Tuning a nanobody against the RNA-binding protein YhbY

The starting design is a nanobody modelled against YhbY, a ribosome assembly RNA-binding protein from Gammaproteobacteria. Every structure here is predicted, and every outcome is computed from those structures rather than measured.

Target sequence: MTQIKLTTEHIKFLKARAHHLDPVLILGDKGVTENFIKEAKNAIAHHELIKIKLAGRDRDERESITDEIVTALNASLIQKIGATIILFKRNHEDPKIIFNFK

Starting design: EVQLVESGGGLVQAGGSLRLFCAASGFTSSVGVMAWLRQAPGKRREWVADILSLGYAQYADSVKDRFTISRDNAKNTVSLQMNSLKPEDTAIYFCARPRPPKGEIVGAGEEDYQYWGQGTQVTVSS

Computed backbone of the complex, before any changes:
């Protein structure tokens, strides 16, 4: 587990920033495949904060799939909104998001 | 009701191999992460490996290239092939399924698992 611990203030900041994001990926009918994971890892490394759409699935399936994606990316789940999830992962080699709470 | 039952533990000499099995029942969804964790005497439980429903697997650095996790979704079983065993691999091995992540904060510790088996002892002698 190499992810930083996010405080309540971090979460609020990330939710506000994510509000205007378009989904960077849409989960296909084949589910959480190796190719999807590769694309998601690339996307989260480039942006740190990404939105993924899980369309075409019921609530229970989306919950299980969210857990699979979070686990595979070793990312933090910031928010779930309907069929959309918002994930964050710090890129320690090339940080993108700056937390300023003052 | 969800149940996880481990088997296949035992005593083995260093350098040997062992295969653990986990039988799962009572799940309402066919999609889900399954994991192996272990607890050595006097230590915290540590993550060993996990596997996604379509077979994507991840391993702790300490077991990478020696352990292989696999699953058979038709039989609802998960296995852990352990090769080149070392005395430091001695532990109780647990099959577990992660708790669904809460919408705002995600942890990565022992409390992040909702269902656990009773564990199976693996002892590696020198």
């Amino acid at each position: 587990m190499t992810q930083i611990k996010l405080t309540t203030e971090h979460i609020k900041f990330l939710k506000a920033r994510a509000h205007h994001l378009d989904p960077v990926l849409i989960l296909g009918d084949k589910g959480v495949t190796e190719n999807f994971i590769k694309e998601a890892k690339n996307a989260i490394a480039h942006h740190e904060l990404i939105k993924i759409k899980l369309a075409g699935r019921d609530r229970d399936e989306r919950e299980s799939i969210t857990d699979e994606i979070v686990t595979a990316l070793n990312a933090s789940l910031i928010q779930k909104i309907g069929a959309t999830i918002i994930l964050f992962k710090r890129n320690h080699e090339d940080p993108k998001i700056i937390f300023n709470f003052k | 009701e969800v149940q996880l039952v481990e088997s296949g533990g035992g005593l083995v000499q260093a350098g040997g191999s062992l295969r653990l099995f986990c039988a799962a029942s009572g799940f309402t969804s066919s999609v889900g992460v399954m994991a192996w964790l272990r607890q050595a005497p006097g230590k915290r439980r540590e993550w060993v490996a996990d596997i996604l429903s379509l077979g994507y697997a991840q391993y702790a650095d300490s077991v990478k290239d020696r352990f292989t996790i696999s699953r058979d979704n038709a039989k609802n079983t998960v296995s852990l092939q352990m090769n080149s065993l070392k005395p430091e691999d001695t532990a109780i091995y647990f099959c577990a399924r992660p708790r669904p992540p809460k919408g705002e904060i995600v942890g990565a510790g022992e409390e992040d698992y909702q269902y656990w088996g009773q564990g199976t002892q693996v002892t590696v002698s020198s």

Numbering runs sequentially along each chain, not by an antibody scheme, and residues belong to the binder unless marked as the target's.

The nanobody sits across the helix carrying target E68. V33 in CDR1 and L52 and S53 in CDR2 gather around that glutamate, with L54, Y56 and Q58 alongside. In CDR3, P101 and V106 reach the strand holding target S76 and L77. Each design modifies the best design so far, and its substitutions carry forward only if it comes out ahead.

1. S53->R + P100->A. S53 hydrogen-bonds to target E68 through both backbone and side chain, while P100 grazes target E63. The result is a predicted loss, with no reliable pose. Arginine may be too long to reproduce serine's close-range bonds.

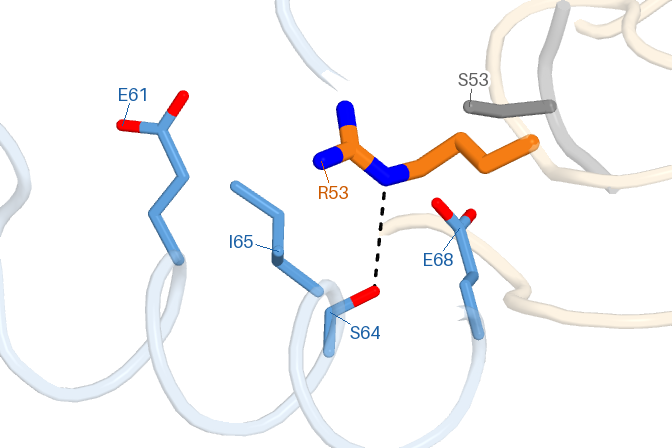
S53->R, with the old side chain gray, the new one orange, and target E61, S64, I65 and E68 blue. Here and below, any dashes link polar atoms that lie close in one sampled model; the discussion ignores those that don't recur across predictions.

2. V33->Y + E104->D. V33 rests against target E68 and T71, and E104 brushes target I11 and L77. This design comes out behind in the prediction. Its placement is uncertain, but a ring may not fit where valine meets the helix.

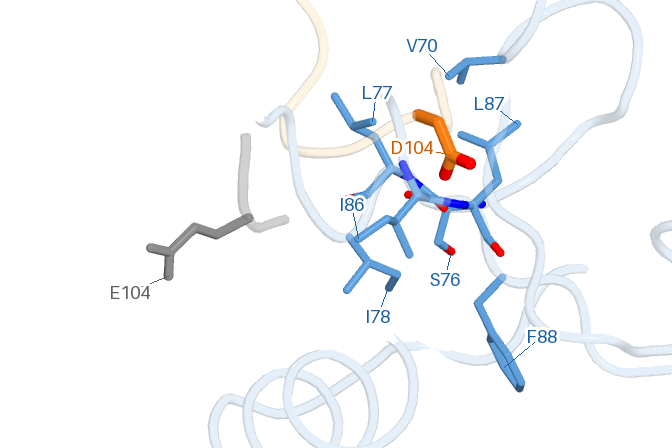
E104->D, laid onto the earlier pose, near target S76, L77 and I78.

3. S53->E + L54->V. The serine bonds to target E68, and the leucine lies against target T33. A predicted loss follows, without a dependable pose. Placing one carboxylate beside another plausibly causes repulsion.

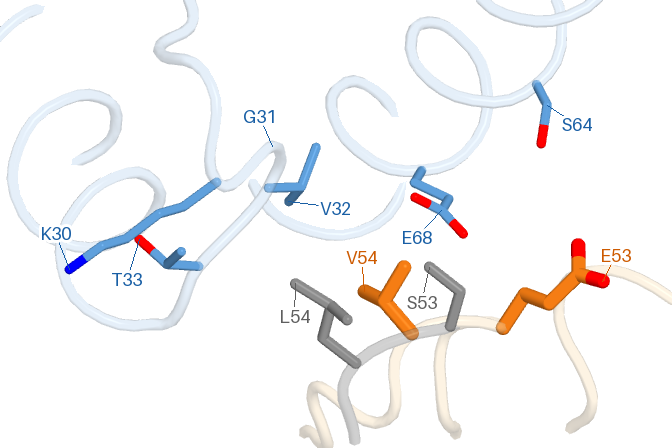
S53->E + L54->V near target V32, T33 and E68.

4. P100->D + G103->Q. Both old residues make only glancing contact, P100 with target E63 and G103 with target L77 and I78. The pair falls behind in the prediction. No trustworthy pose explains why, though proline and glycine may help shape CDR3.

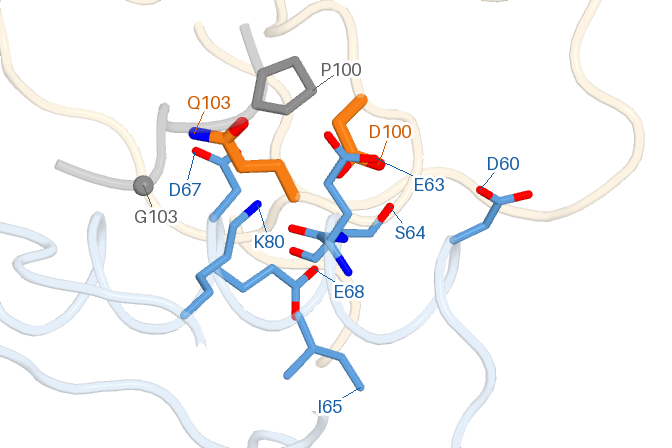
P100->D + G103->Q, laid onto the earlier pose, near target E63, D67 and K80.

5. D50->L + P101->H. D50 skims target T71, and P101 sits against target D67 and L77. The prediction is essentially level, so the starting design stays. L50 remains marginal, H101 meets target V70, and Q58 trades its bond to the target T71 backbone for one to target K41. These exchanges may cancel out.

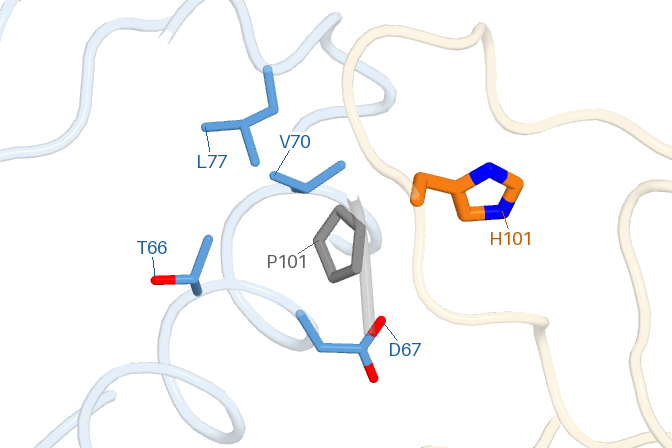
P101->H among target T66, D67, V70 and L77.

6. Y56->Q + A108->G. Y56 covers target I37 and A72 and hydrogen-bonds to target K41, whereas A108 scarcely reaches target M1. This gives a predicted loss and no settled pose. Glutamine can hydrogen-bond but probably cannot replace the ring's nonpolar surface.

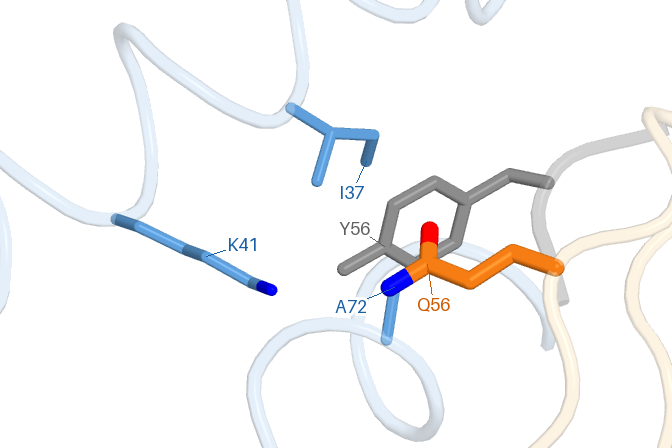
Y56->Q beside target I37, K41 and A72.

7. G103->Y + I105->P. G103 lightly touches target L77 and I78, and I105 has no consistent partner. A large predicted gain makes this the best design so far. Y103 lies against target I11 and I78, its backbone bonding to target S76, while P105 meets target N74 and A75. K102 gains a backbone-to-backbone bond with target L77. Added packing and a stiffer loop may together seat CDR3 along the strand.

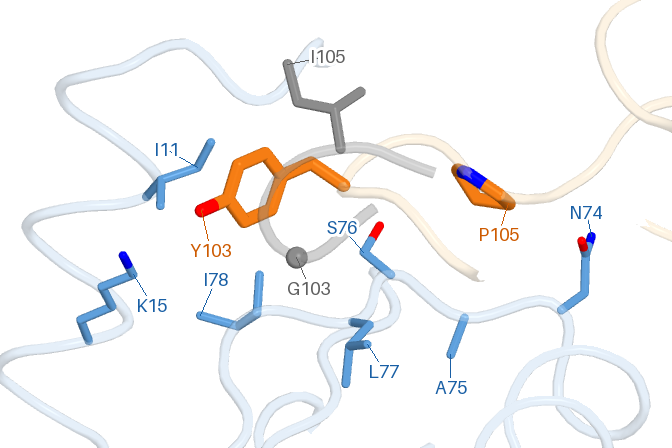
G103->Y + I105->P near target I11, N74, A75 and I78, with the old binder laid onto the new pose.

8. D50->Y + L54->W. D50 grazes target T71, and L54 now rests on target G31 and V32. The design comes out behind in the prediction. Y50 presses on target T71, and W54 spans target V32 to E34, bonding to the backbone there. However, L52 loses target I37, and Y56 loses target I37 and A72, suggesting that the added bulk displaces useful packing.

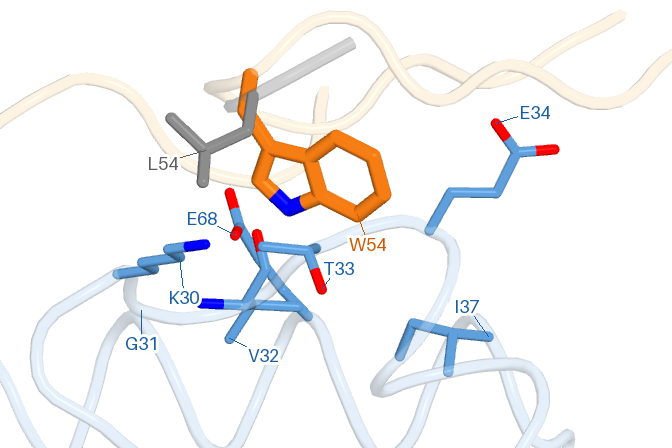
L54->W beside target V32, T33 and E34.

9. S53->N + Y56->N. S53 bonds to target E68, while Y56 contacts target E34, I37, K41 and A72. The predicted loss is large, and no convincing pose emerges. Asparagine is polar, but likely matches neither serine's compactness nor tyrosine's reach.

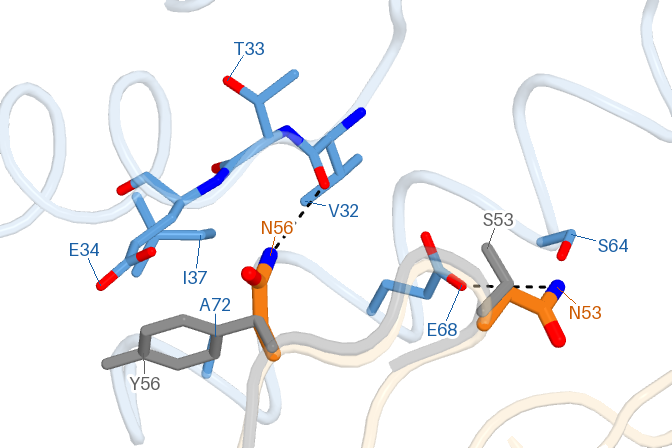
S53->N + Y56->N near target I37, E68 and A72.

10. P98->R + Y103->G. P98 only brushes target T71, and Y103 contacts target I11, S76 and I78. This pair comes out ahead in the prediction and is carried forward. The pose shifts, with R98 forming a salt bridge to target D67 and a hydrogen bond to target T71. V31 settles onto target S64 and I65, and the G32 backbone bonds to target E68. A closer fit to the acidic helix seems to outweigh the lost tyrosine contacts.

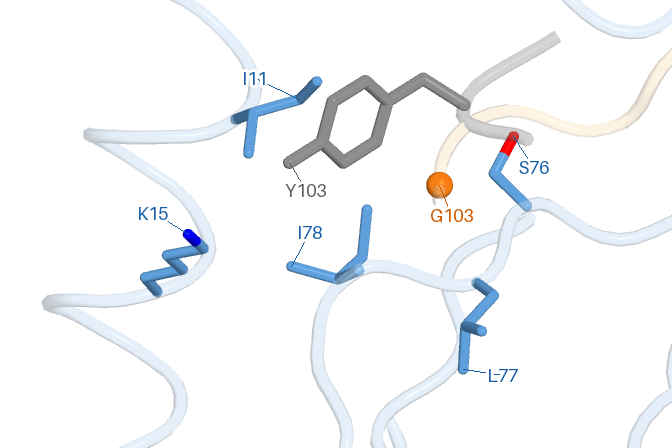
Y103->G near target I11, S76, L77 and I78.

11. L52->I + E104->G. L52 leans on target E68, and E104 skims target L77. A large predicted loss results. I52 adds target T71 and G104 bonds to the target L77 backbone, but L54 moves off target G31 and V32. Branching near the backbone at position 52 may disturb CDR2.

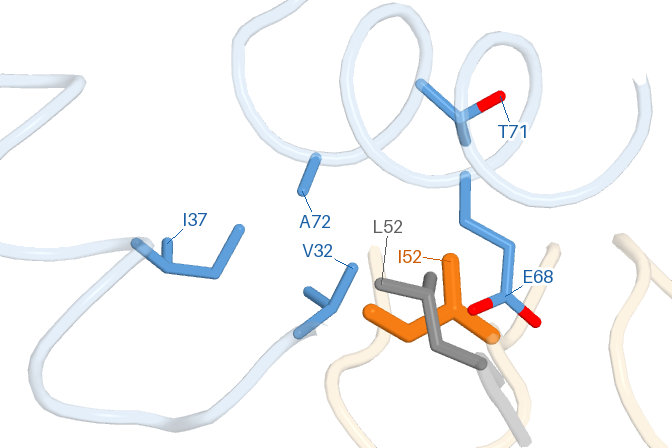
L52->I near target V32, E68 and T71.

12. V31->G + V33->T. V31 covers target S64 and I65, and V33 covers target D67, E68 and T71. The design falls far behind in the prediction. G31 hardly reaches the helix, T33 hydrogen-bonds to target D67, and the G32 bond switches from target E68 to S64. The new polar contact apparently cannot replace the valines' packing.

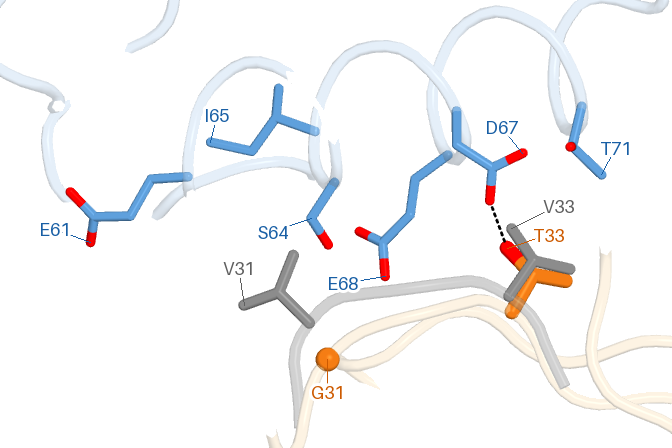
V31->G + V33->T along target S64, I65, D67 and E68.

13. V31->S + L52->I. V31 sits on target S64 and I65, and L52 on target E68. The prediction shows a large loss. S31 makes only faint contacts, I52 again adds target T71, and Y56 and Q58 lose their bonds to target K41 and T71, respectively. Reduced CDR1 packing and a nudged CDR2 could both contribute.

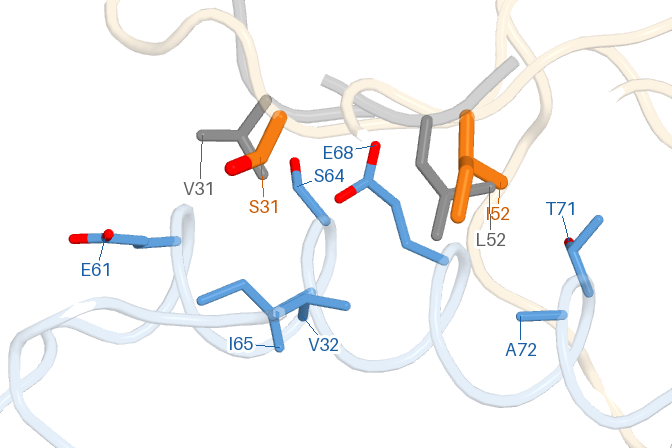
V31->S + L52->I near target S64, I65, E68 and T71.

14. V33->F + S53->G. V33 lies against target D67, E68 and T71, and S53 bonds to target E68. This design lands far behind in the prediction, with no reliable placement. The ring may crowd the helix, and glycine has no hydroxyl to offer the glutamate.

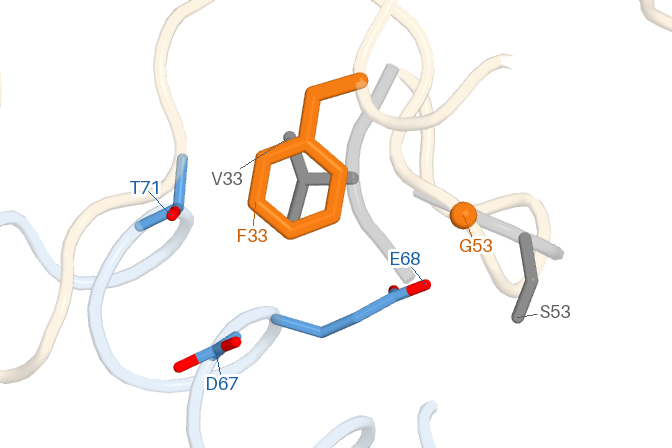
V33->F + S53->G beside target D67, E68 and T71.

15. Y56->S + E104->G. Y56 engages target I37, K41 and A72, while E104 brushes target L77. The outcome is a large predicted loss. S56 finds no steady partner, G104 stays peripheral, and the pose shifts, costing Q58 its bond to target T71. Serine is probably too short to stand in for tyrosine.

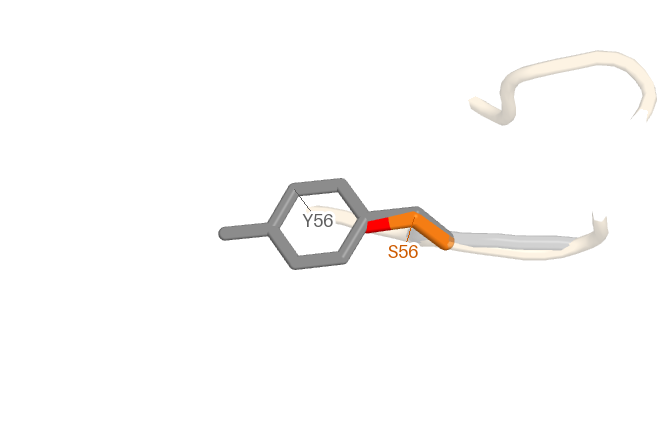
Y56->S, with the old binder laid onto the new pose and no target residue near enough to draw.

16. E104->G + A108->R. E104 grazes target L77, and A108 has no stable contact. The pair comes out far ahead in the prediction and becomes the best design so far. G104 bonds backbone to backbone with target L77. R108 hydrogen-bonds to the target T71 backbone and to target N74, which Q58 now bonds to as well. Glycine may let the loop approach the strand while arginine secures the helix end. E104->G also appears in designs 11 and 15, so it does not ensure a gain.

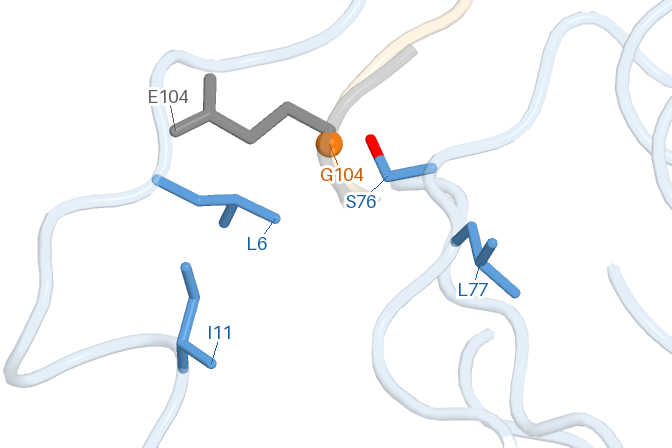
E104->G near target I11, S76 and L77.

17. Y56->Q + P100->Y. Y56 contacts target I37, K41 and A72, and P100 skims target E63. A large predicted loss follows. Q56 keeps target I37 and bonds to the target V32 backbone, while Y100 engages target E63 and S64. Yet R108 loses both its bonds and Q58 releases target N74, suggesting that the new contacts come at the expense of better ones.

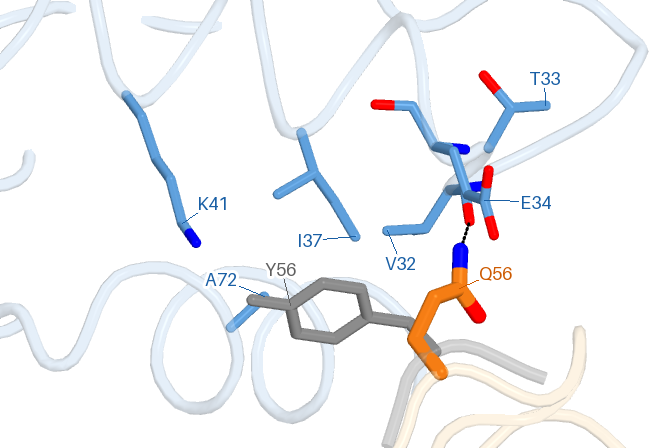
Y56->Q near target V32, I37, K41 and A72.

18. L52->N + P105->V. L52 rests on target V32 and E68, and P105 lightly touches target A75 and S76. The prediction puts this design far behind. In a shifted pose, N52 bonds to the target E68 backbone and V105 meets target I11, but V31 and V33 lose helix contacts. A polar residue at 52 or a looser CDR3 could be responsible.

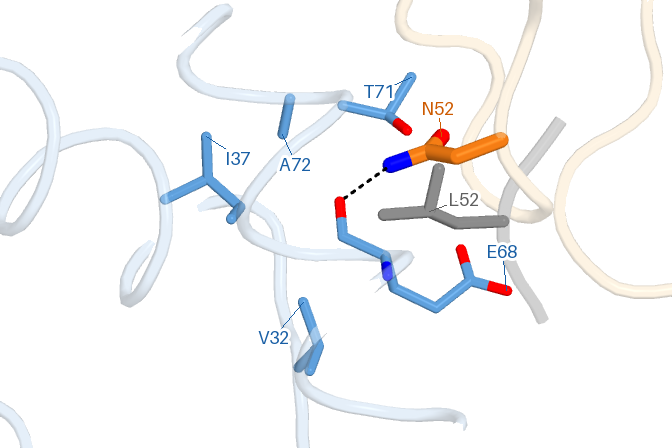
L52->N near target V32, E68 and T71.

19. L52->T + G103->F. L52 lies against target V32 and E68, and G103 just reaches target L77. The predicted loss is large. T52 contacts target E68, T71 and A72, and F103 spreads over target L77 to K80, but Y56 and Q58 lose their hydrogen bonds. Extra strand packing apparently fails to compensate for a disturbed CDR2.

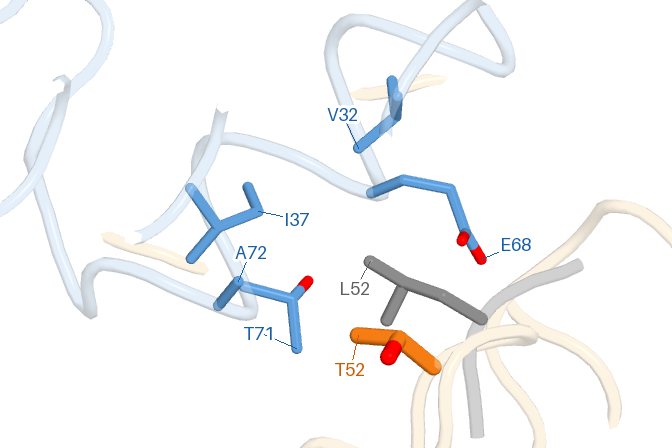
L52->T near target E68, T71 and A72.

Design 16 is the best overall, far ahead of the start in the prediction and with a confidently modelled interface. It carries P98->R + E104->G + I105->P + A108->R.

Final design: EVQLVESGGGLVQAGGSLRLFCAASGFTSSVGVMAWLRQAPGKRREWVADILSLGYAQYADSVKDRFTISRDNAKNTVSLQMNSLKPEDTAIYFCARRRPPKGGPVGRGEEDYQYWGQGTQVTVSS

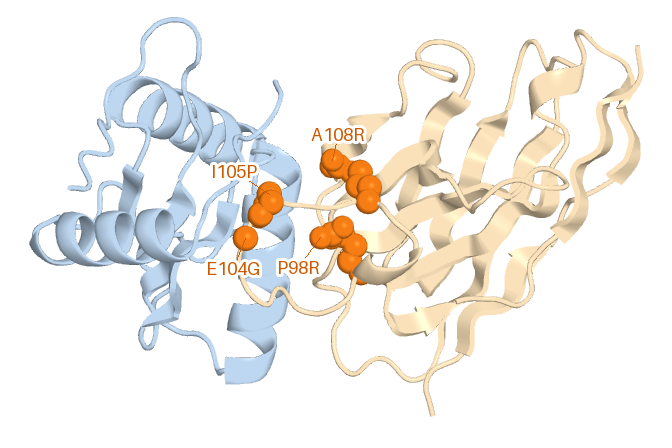
The final complex, with the target pale blue, the binder pale orange and side chains that differ from the start as orange spheres.

Because substitutions come in pairs, preferences at single positions are inferences. Along the target's acidic helix, the predictions favor compact valines at 31 and 33, leucine at 52, and serine at 53 to hydrogen-bond with target E68. They favor tyrosine at 56, whose ring covers target I37 and A72 while it bonds to target K41, and a Q58 free to bond to target T71 and N74.

In CDR3, the predictions favor long hydrogen-bond donors: R98 facing target D67, and R108 at target T71 and N74. Glycine at 104 and proline at 105 accompany a backbone bond to target L77.

The predictions disfavor aromatic rings at 33, smaller residues at 31 or 56, and every replacement tried at 52 or 53. They also disfavor added bulk that wins local contacts while disrupting the packing and hydrogen bonds around the helix.